# Shaping an antibody interface on a cyanobacterial DUF4332 protein

The target was a DUF4332 domain-containing protein from Cyanobacteriota, and the sequence used may represent a single domain. Its site combined helical surfaces with neighbouring loops. The binder was an antibody Fv, numbered sequentially along each chain.

Target sequence: MHYKPTPHRTNQPQRKGSAPARLKSANWLLSQLPGLSEPDQAKLRSLNITTTHQLLKTAWTATAREALATQLNLHLQHVQKWVALADLARVPSVGCQYNGLLLHAGVATVERLAQLQAGQLHRQILKLQVTMMQRPDLCPNAGEIAHWIQQAKLLVVYERQP

Starting design: VH: EVQLVESGGGLVQPGGSLRLSCAASGYTISEYGMNWVRQAPGKGLEWVGMIYPSAGIIRYNQKFKDRFTISVDKSKNTLYLQMNSLRAEDTAVYYCARESKSGYLAFLDYWGQGTLVTVSS VL: DIQMTQSPSSLSASVGDRVTITCRASKTLFFGLAWYQQKPGKAPKLLIYSISNLASGVPSRFSGSGSGTDFTLTISSLQPEDFATYYCQQGLTFPLTFGQGTKVEIK

Computed backbone of the complex, before any changes:
Amino acid sequence: MHYKPTPHRTNQPQRKGSAPARLKSANWLLSQLPGLSEPDQAKLRSLNITTTHQLLKTAWTATAREALATQLNLHLQHVQKWVALADLARVPSVGCQYNGLLLHAGVATVERLAQLQAGQLHRQILKLQVTMMQRPDLCPNAGEIAHWIQQAKLLVVYERQP
Amino acid sequence: EVQLVESGGGLVQPGGSLRLSCAASGYTISEYGMNWVRQAPGKGLEWVGMIYPSAGIIRYNQKFKDRFTISVDKSKNTLYLQMNSLRAEDTAVYYCARESKSGYLAFLDYWGQGTLVTVSS
Amino acid sequence: DIQMTQSPSSLSASVGDRVTITCRASKTLFFGLAWYQQKPGKAPKLLIYSISNLASGVPSRFSGSGSGTDFTLTISSLQPEDFATYYCQQGLTFPLTFGQGTKVEIK
């Protein structure tokens, strides 16, 4: 799946208003990603990578992640984690607020998030929060999780369009 | 501007009671997790408990559960800590602190300056 | 309860020094780690949240790193206003717990 940023120019008007409005992929400063230290940000900045969209553009494929890690003398596992966090943060209702929670629940891509059912994901997160995190009172409700999944589906659909 | 101002500290005899207040301004207190944290003289920080009024959540450090009660008066935008059966080891500066909206984690982004409670005979 | 252990308990350093403080948790915290600065007679101030994110107004000489149970606060070039006590805090589960503190003193 290719990463596609939202086009800057307005496309031709739609003939009918039946299609939903295009969801804009959210873009964050890398300083907003959890667990990305300033020294590592400085290495990424040396290649003009300062936002999550720039990171995703540079490191979307497994081969590109390996190349970036080698070029900047970074651990590949760290680059893989940052890319996963950046990808998940593209979903506006997830953002940098919940990308870390999703990653810990075993969801590492928007594509995977889009394939899940809200009830299934809610049970996964609740199990994690009860068993490992001991914070069931902070578990996002099922409506919030359904919203994450719906937005993820919209991002995947737009990325498949030629 | 977010501000938190504690009051109500003072000298209390062992076995006595005291109610601390934390007046909040610059935001609506019921929309955040509000915490009490204490610090005995020359010692570290100890979490007392929290209330998140909009979520209907109250949590206490088990050490204090039977003696301390946390409440909020929404109309006054004020957090309270009712302390009963006070002991010498309860002598500390008591801080109120606001929990940030980080989603699923609890971090304390704004603190009051604290109010001193001294429990001595 | 999750125990938080800081090292060292205190240190002496000169202006311009690189200072490193460590924090170990008794359980994995995921991203649930923050650092606070406290000056004598003052309330604690949030420096870093979610391991590495600088709080508003915190100078870039402060950085946080780590994962799992092991975390580090680094001050790249110590300034006179940085002499204080530093606390780590886990925010993953209740009760919230703090490290015992690390006092950074002028040498």

All structures and binding effects were computed rather than measured. Each step introduced mutations into the template, the best design up to that point, and was judged against it.

## The heavy-chain CDR3 and its neighbours

In step 1, the predicted verdict on heavy-chain p.Ser102Arg + p.Tyr104Ala + light-chain p.Thr93Ser was greatly reduced binding. Heavy-chain Tyr104 had rested against target Gly100, Leu101 and Met133 and hydrogen-bonded to the Leu101 backbone. Ser102 had grazed target Gln97, while Thr93 had met target Met133 and Gln134. The variant could not be placed reliably. Loss of the aromatic ring was a plausible cause, but the mutations were not separated.

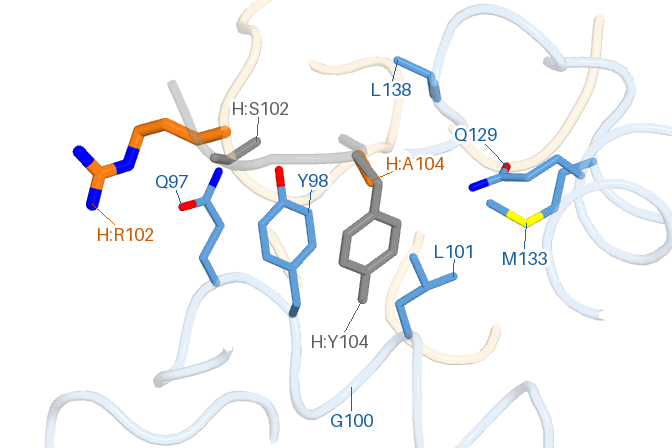
Heavy-chain p.Ser102Arg + p.Tyr104Ala near target Gln97, Leu101 and Met133, with old side chains gray, new ones orange and target residues blue. Each close-up shows one of several predicted models, with close polar atoms joined by dashes; the text goes by what most predictions agree on, which may be fewer bonds.

In step 2, heavy-chain p.Gly103Glu + p.Leu105Phe + light-chain p.Phe30Tyr was expected to weaken binding severely. Gly103 and Leu105 had only brushed the target around Leu138, whereas Phe30 had lain against target His104 and Met133. Every replacement added bulk, so crowding was possible, but no dependable complex emerged to show it.

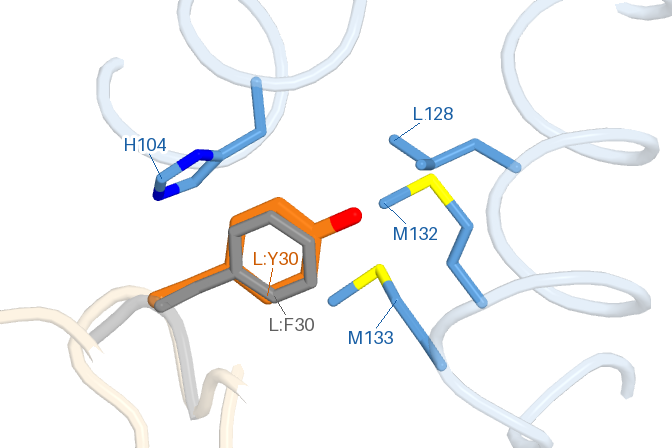
Light-chain p.Phe30Tyr, overlaid on the earlier pose, near target His104 and Met133.

When introduced alone in step 3, heavy-chain p.Tyr104Val sharply impaired predicted binding and left the pose uncertain. Valine is hydrophobic but short and has no hydroxyl, so it probably could neither span target Gly100, Leu101 and Met133 nor replace the hydrogen bond.

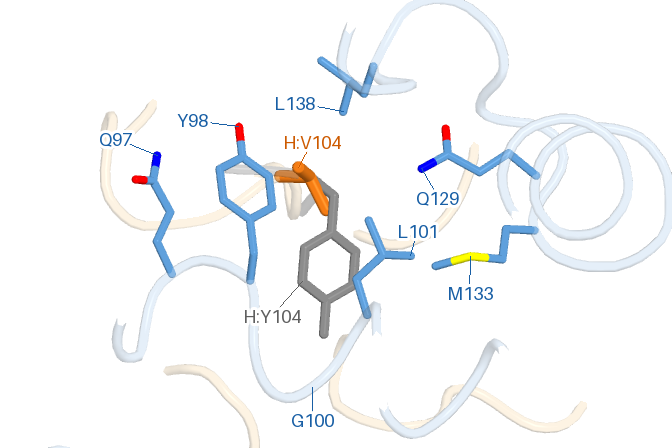
Heavy-chain p.Tyr104Val, overlaid on the earlier pose, near target Gly100, Leu101 and Met133.

Step 4, heavy-chain p.Ile57Tyr + p.Leu105Val + light-chain p.Leu92Lys, left predicted affinity far below the template's. Ile57, in CDR2, had contacted target Asp137, and Leu92 had leaned on target Met133. A charged lysine may have suited that methionine poorly, although without a credible pose no single mutation could be blamed.

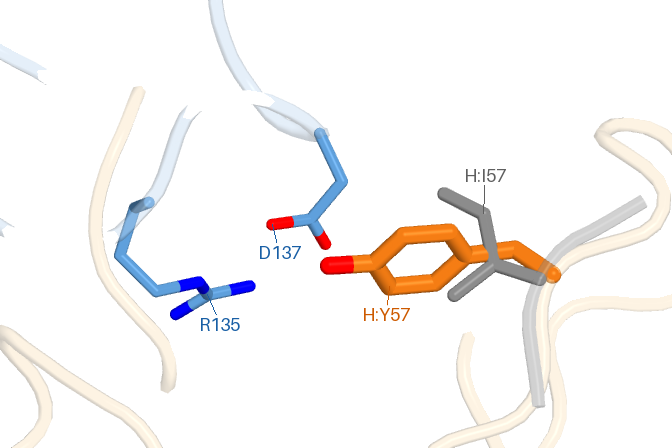
Heavy-chain p.Ile57Tyr, overlaid on the earlier pose, beside target Arg135 and Asp137.

In step 5, the model indicated that heavy-chain p.Leu105Ile greatly weakened the interface, again with no trustworthy placement. Leucine's slight contact with target Leu138 did not explain so large an effect. Branching nearer the backbone may have disturbed the loop carrying heavy-chain Tyr104. The starting design remained the template.

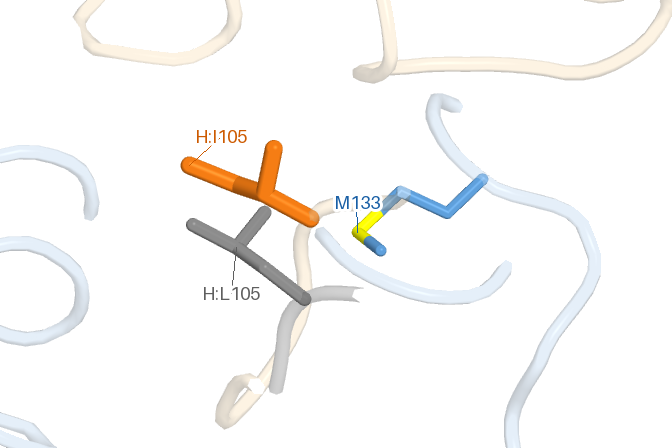
Heavy-chain p.Leu105Ile, shown with target Met133.

## Around target Met133 and Asp137

In step 6, the computed verdict on heavy-chain p.Tyr52Asn was improved binding. This CDR2 tyrosine had made no consistent contact, whereas asparagine lightly touched target Asp137. The backbone of heavy-chain Lys101 also gained a hydrogen bond to target Gln97. A smaller polar residue perhaps let the loops settle more favorably, and the variant became the template.

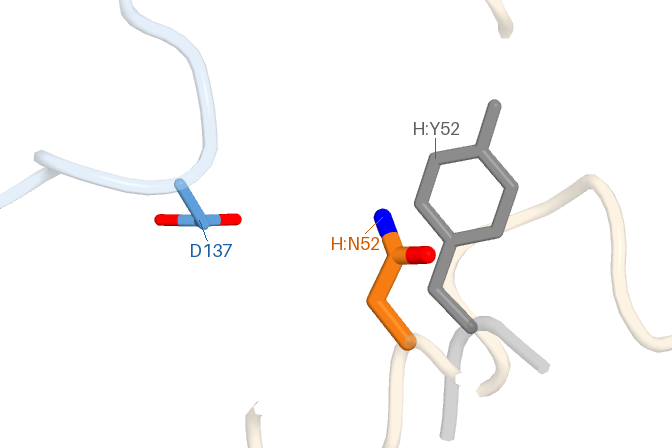
Heavy-chain p.Tyr52Asn beside target Asp137.

In step 7, heavy-chain p.Leu105Asn + light-chain p.Leu92Thr + p.Thr93Glu was expected to weaken binding drastically. Light-chain Leu92 and Thr93 had both pressed against target Met133, with Thr93 also hydrogen-bonding to its backbone. The variant had no convincing pose. Added polarity beside the methionine was one possible reason, and replacement of heavy-chain Leu105 was another.

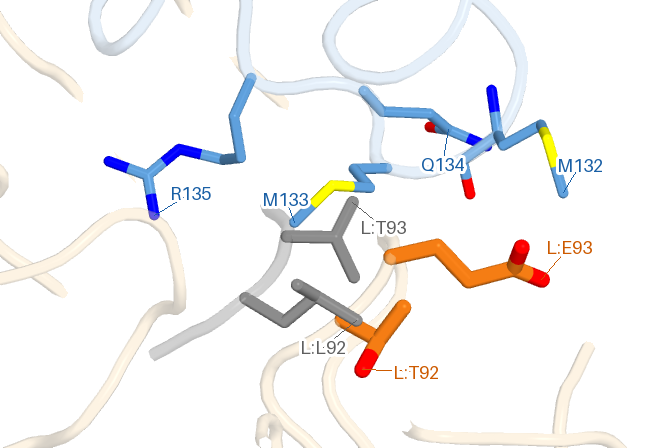
Light-chain p.Leu92Thr + p.Thr93Glu near target Met132, Met133, Gln134 and Arg135.

## The surface around target Gly100

When introduced in step 8, heavy-chain p.Tyr104Pro + light-chain p.Phe31Leu + p.Phe94Leu strongly impaired predicted binding. Of tyrosine's contacts, proline kept only the packing against target Leu101. Light-chain Leu31 still reached target Pro34 and Gly100 but lost Gly35 and Leu85, while Leu94 preserved contact with target Arg135. Light-chain Thr93 lost its hydrogen bond to target Met133. Heavy-chain Met50 newly met target Arg135, and Asn52 hydrogen-bonded to target Asp137, but these gains apparently could not offset the losses.

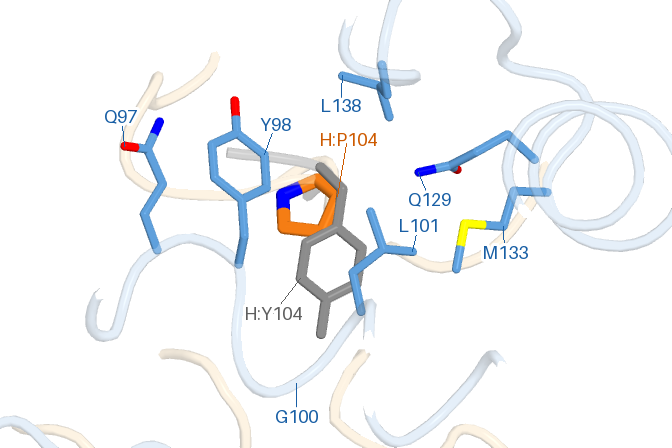
Heavy-chain p.Tyr104Pro near target Gly100, Leu101 and Met133.

Step 9, heavy-chain p.Tyr104Lys + p.Leu105Phe + light-chain p.Ser52Ile, greatly diminished computed affinity and gave no reliable complex. Light-chain Ser52, in CDR2, had hydrogen-bonded to the backbone of target Gly35 and Leu36, which an isoleucine side chain cannot do. Its contribution could not be distinguished from that of the CDR3 mutations.

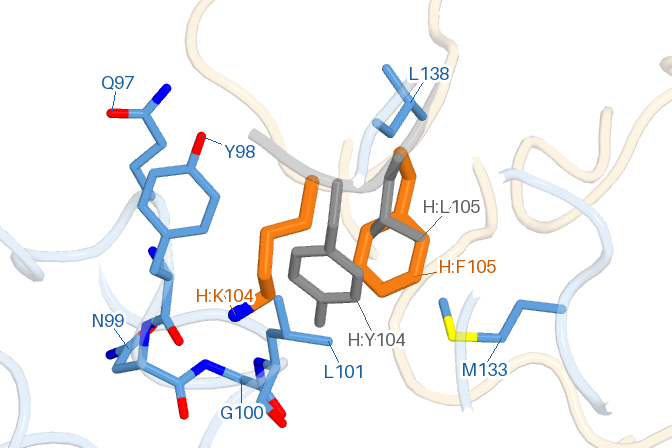
Heavy-chain p.Tyr104Lys + p.Leu105Phe, overlaid on the earlier pose, near target Leu101, Met133 and Leu138.

In step 10, the model showed heavy-chain p.Tyr104Arg severely weakening the interface, with the pose unresolved. Arginine offers length and hydrogen-bond donors, but its flexible, charged side chain probably made a poor substitute for a ring against target Leu101 and Met133.

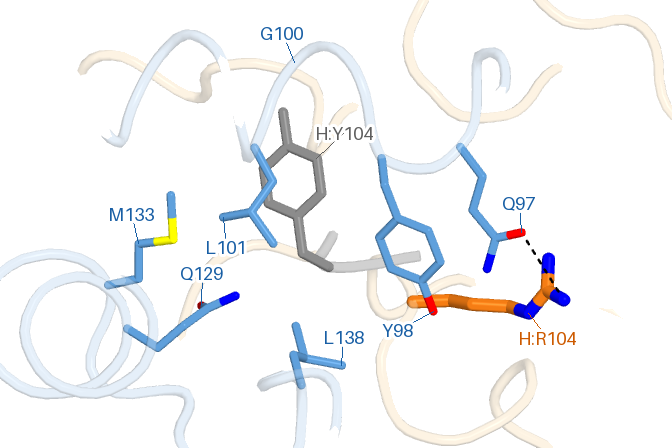
Heavy-chain p.Tyr104Arg near target Gly100, Leu101 and Met133.

In step 11, the predicted verdict on light-chain p.Phe31Trp was reduced binding. This CDR1 residue still covered target Pro34, Leu85 and Gly100, exchanged Gly35 for Leu103, and added a hydrogen bond to the Pro34 backbone. However, hydrogen bonds from heavy-chain Lys101 to target Gln97 and from light-chain Asn53 to target Leu33 disappeared. The larger ring seemed to gain local contacts at its neighbours' expense, and phenylalanine was kept.

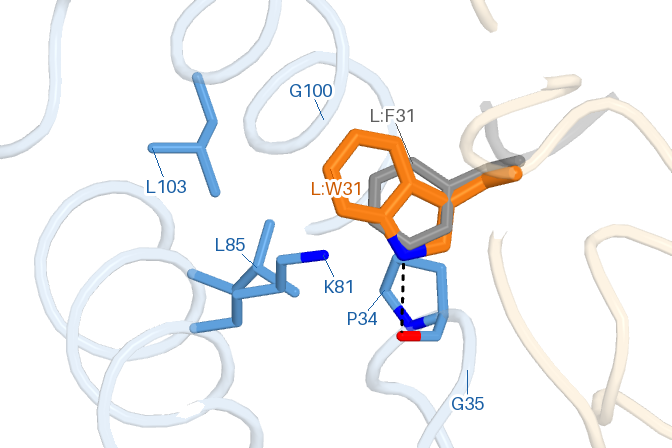
Light-chain p.Phe31Trp among target Pro34, Gly35, Leu85, Gly100 and Leu103.

## The heavy-chain loops and the light-chain CDR3

In step 12, heavy-chain p.Ile57Tyr was expected to improve binding. Isoleucine had contacted only target Asp137; tyrosine also lay against Pro136 and hydrogen-bonded to the Gln134 backbone. Heavy-chain Asn52 gained a hydrogen bond to target Asp137. A longer side chain with a polar tip appeared to suit this segment, and it was carried forward. The same mutation had featured in step 4, but with other mutations and an earlier template, so that result had said little about it alone.

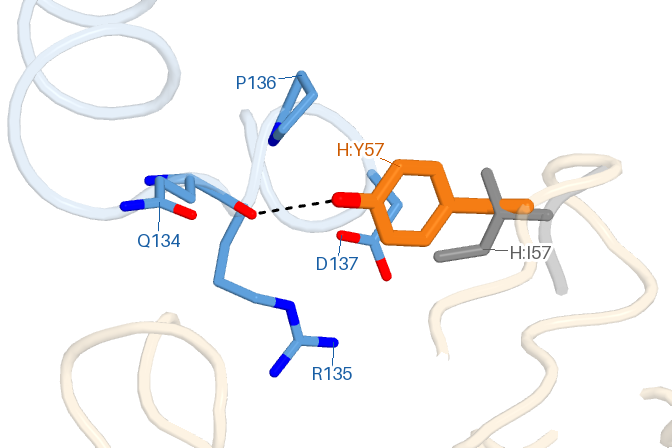
Heavy-chain p.Ile57Tyr alongside target Gln134, Arg135, Pro136 and Asp137.

When introduced in step 13, heavy-chain p.Thr28Ile had essentially no effect on predicted binding. Neither residue at this CDR1 position engaged the target consistently, so the extra hydrophobic surface presumably had no partner. The template was unchanged.

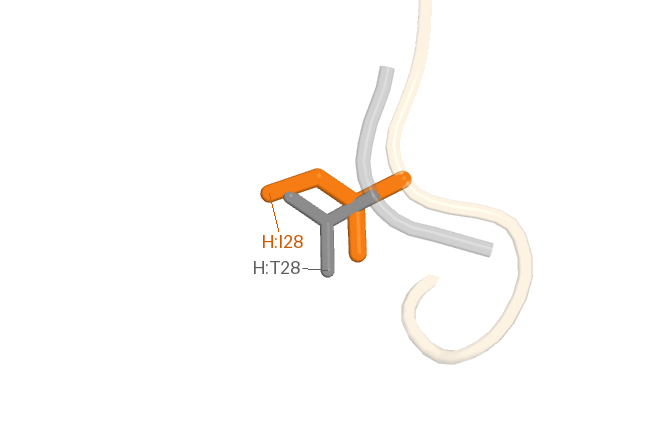
Heavy-chain p.Thr28Ile, with no target residue close enough to be drawn.

Step 14, heavy-chain p.Tyr104Leu, left modelled affinity far below the template's, with no secure pose. In this template, tyrosine still covered target Gly100, Leu101 and Met133 but no longer showed its hydrogen bond. The ring's size and flat shape therefore seemed to matter beyond hydrophobicity alone.

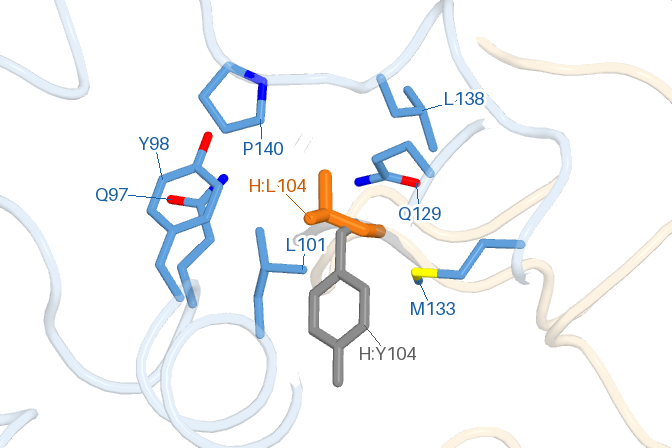
Heavy-chain p.Tyr104Leu near target Leu101, Met133 and Leu138.

In step 15, the model indicated that heavy-chain p.Glu31Asp + light-chain p.Thr93Ser + p.Phe94Leu strengthened the interface. Heavy-chain position 31 made no lasting contact before or after. Ser93 stayed against target Met133 but lacked threonine's hydrogen bond. Leu94 retained contact with target Arg135, and its backbone now hydrogen-bonded to Gln134 and the Met133 backbone. Heavy-chain Met50 also reached target Arg135, and light-chain Phe30 reached target Leu103. Smaller side chains may have let the light-chain CDR3 approach more closely, although no mutation could be credited individually. All three were adopted.

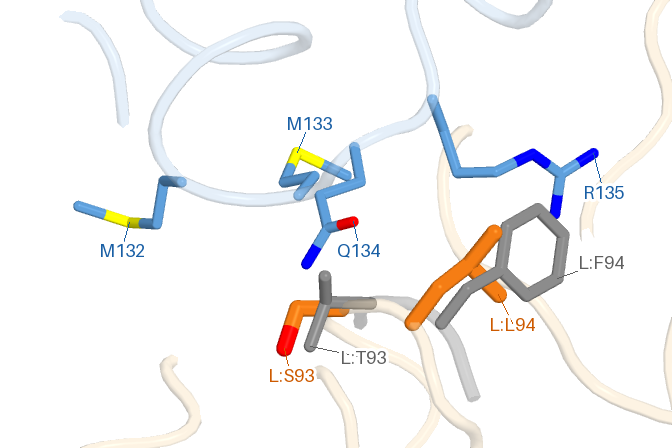
Light-chain p.Thr93Ser + p.Phe94Leu near target Met132, Met133, Gln134 and Arg135.

## The interface as a whole

The best design combined heavy-chain p.Glu31Asp + p.Tyr52Asn + p.Ile57Tyr with light-chain p.Thr93Ser + p.Phe94Leu. It was predicted to bind far better than the starting design, through a confidently modelled interface.

Final design: VH: EVQLVESGGGLVQPGGSLRLSCAASGYTISDYGMNWVRQAPGKGLEWVGMINPSAGYIRYNQKFKDRFTISVDKSKNTLYLQMNSLRAEDTAVYYCARESKSGYLAFLDYWGQGTLVTVSS VL: DIQMTQSPSSLSASVGDRVTITCRASKTLFFGLAWYQQKPGKAPKLLIYSISNLASGVPSRFSGSGSGTDFTLTISSLQPEDFATYYCQQGLSLPLTFGQGTKVEIK

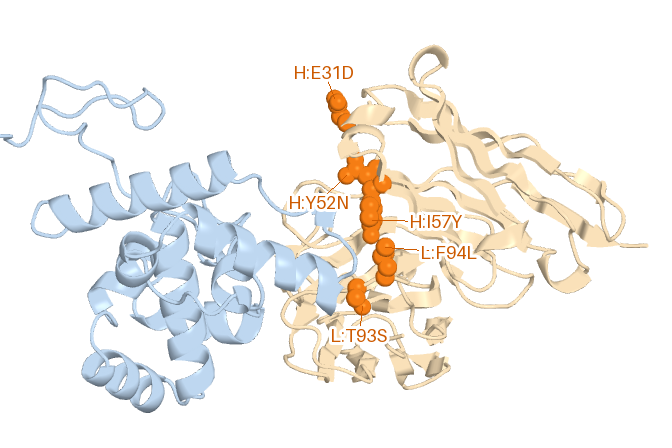
The final complex, with the target pale blue, the binder pale orange and side chains differing from the start as orange spheres.

The predictions favored aromatic cover around target Gly100, supplied by heavy-chain Tyr104 over Leu101 and Met133, and by light-chain Phe31 against Pro34 and Leu85. Light-chain Phe30 covered target Leu103 and His104, while the polar light-chain Ser52 and Asn53 bonded to the target backbone between Ser31 and Leu36.

Along target Met133 to Asp137, the favored arrangement was a small polar residue at heavy-chain 52, tyrosine at heavy-chain 57, and compact light-chain Leu92, Ser93 and Leu94. Heavy-chain Glu99 added a salt bridge to target Arg135, though it was never varied.

The predictions argued against aliphatic or charged replacements for heavy-chain Tyr104, against enlarging light-chain Phe31 to tryptophan, and against altering heavy-chain Leu105, where even isoleucine was poorly tolerated.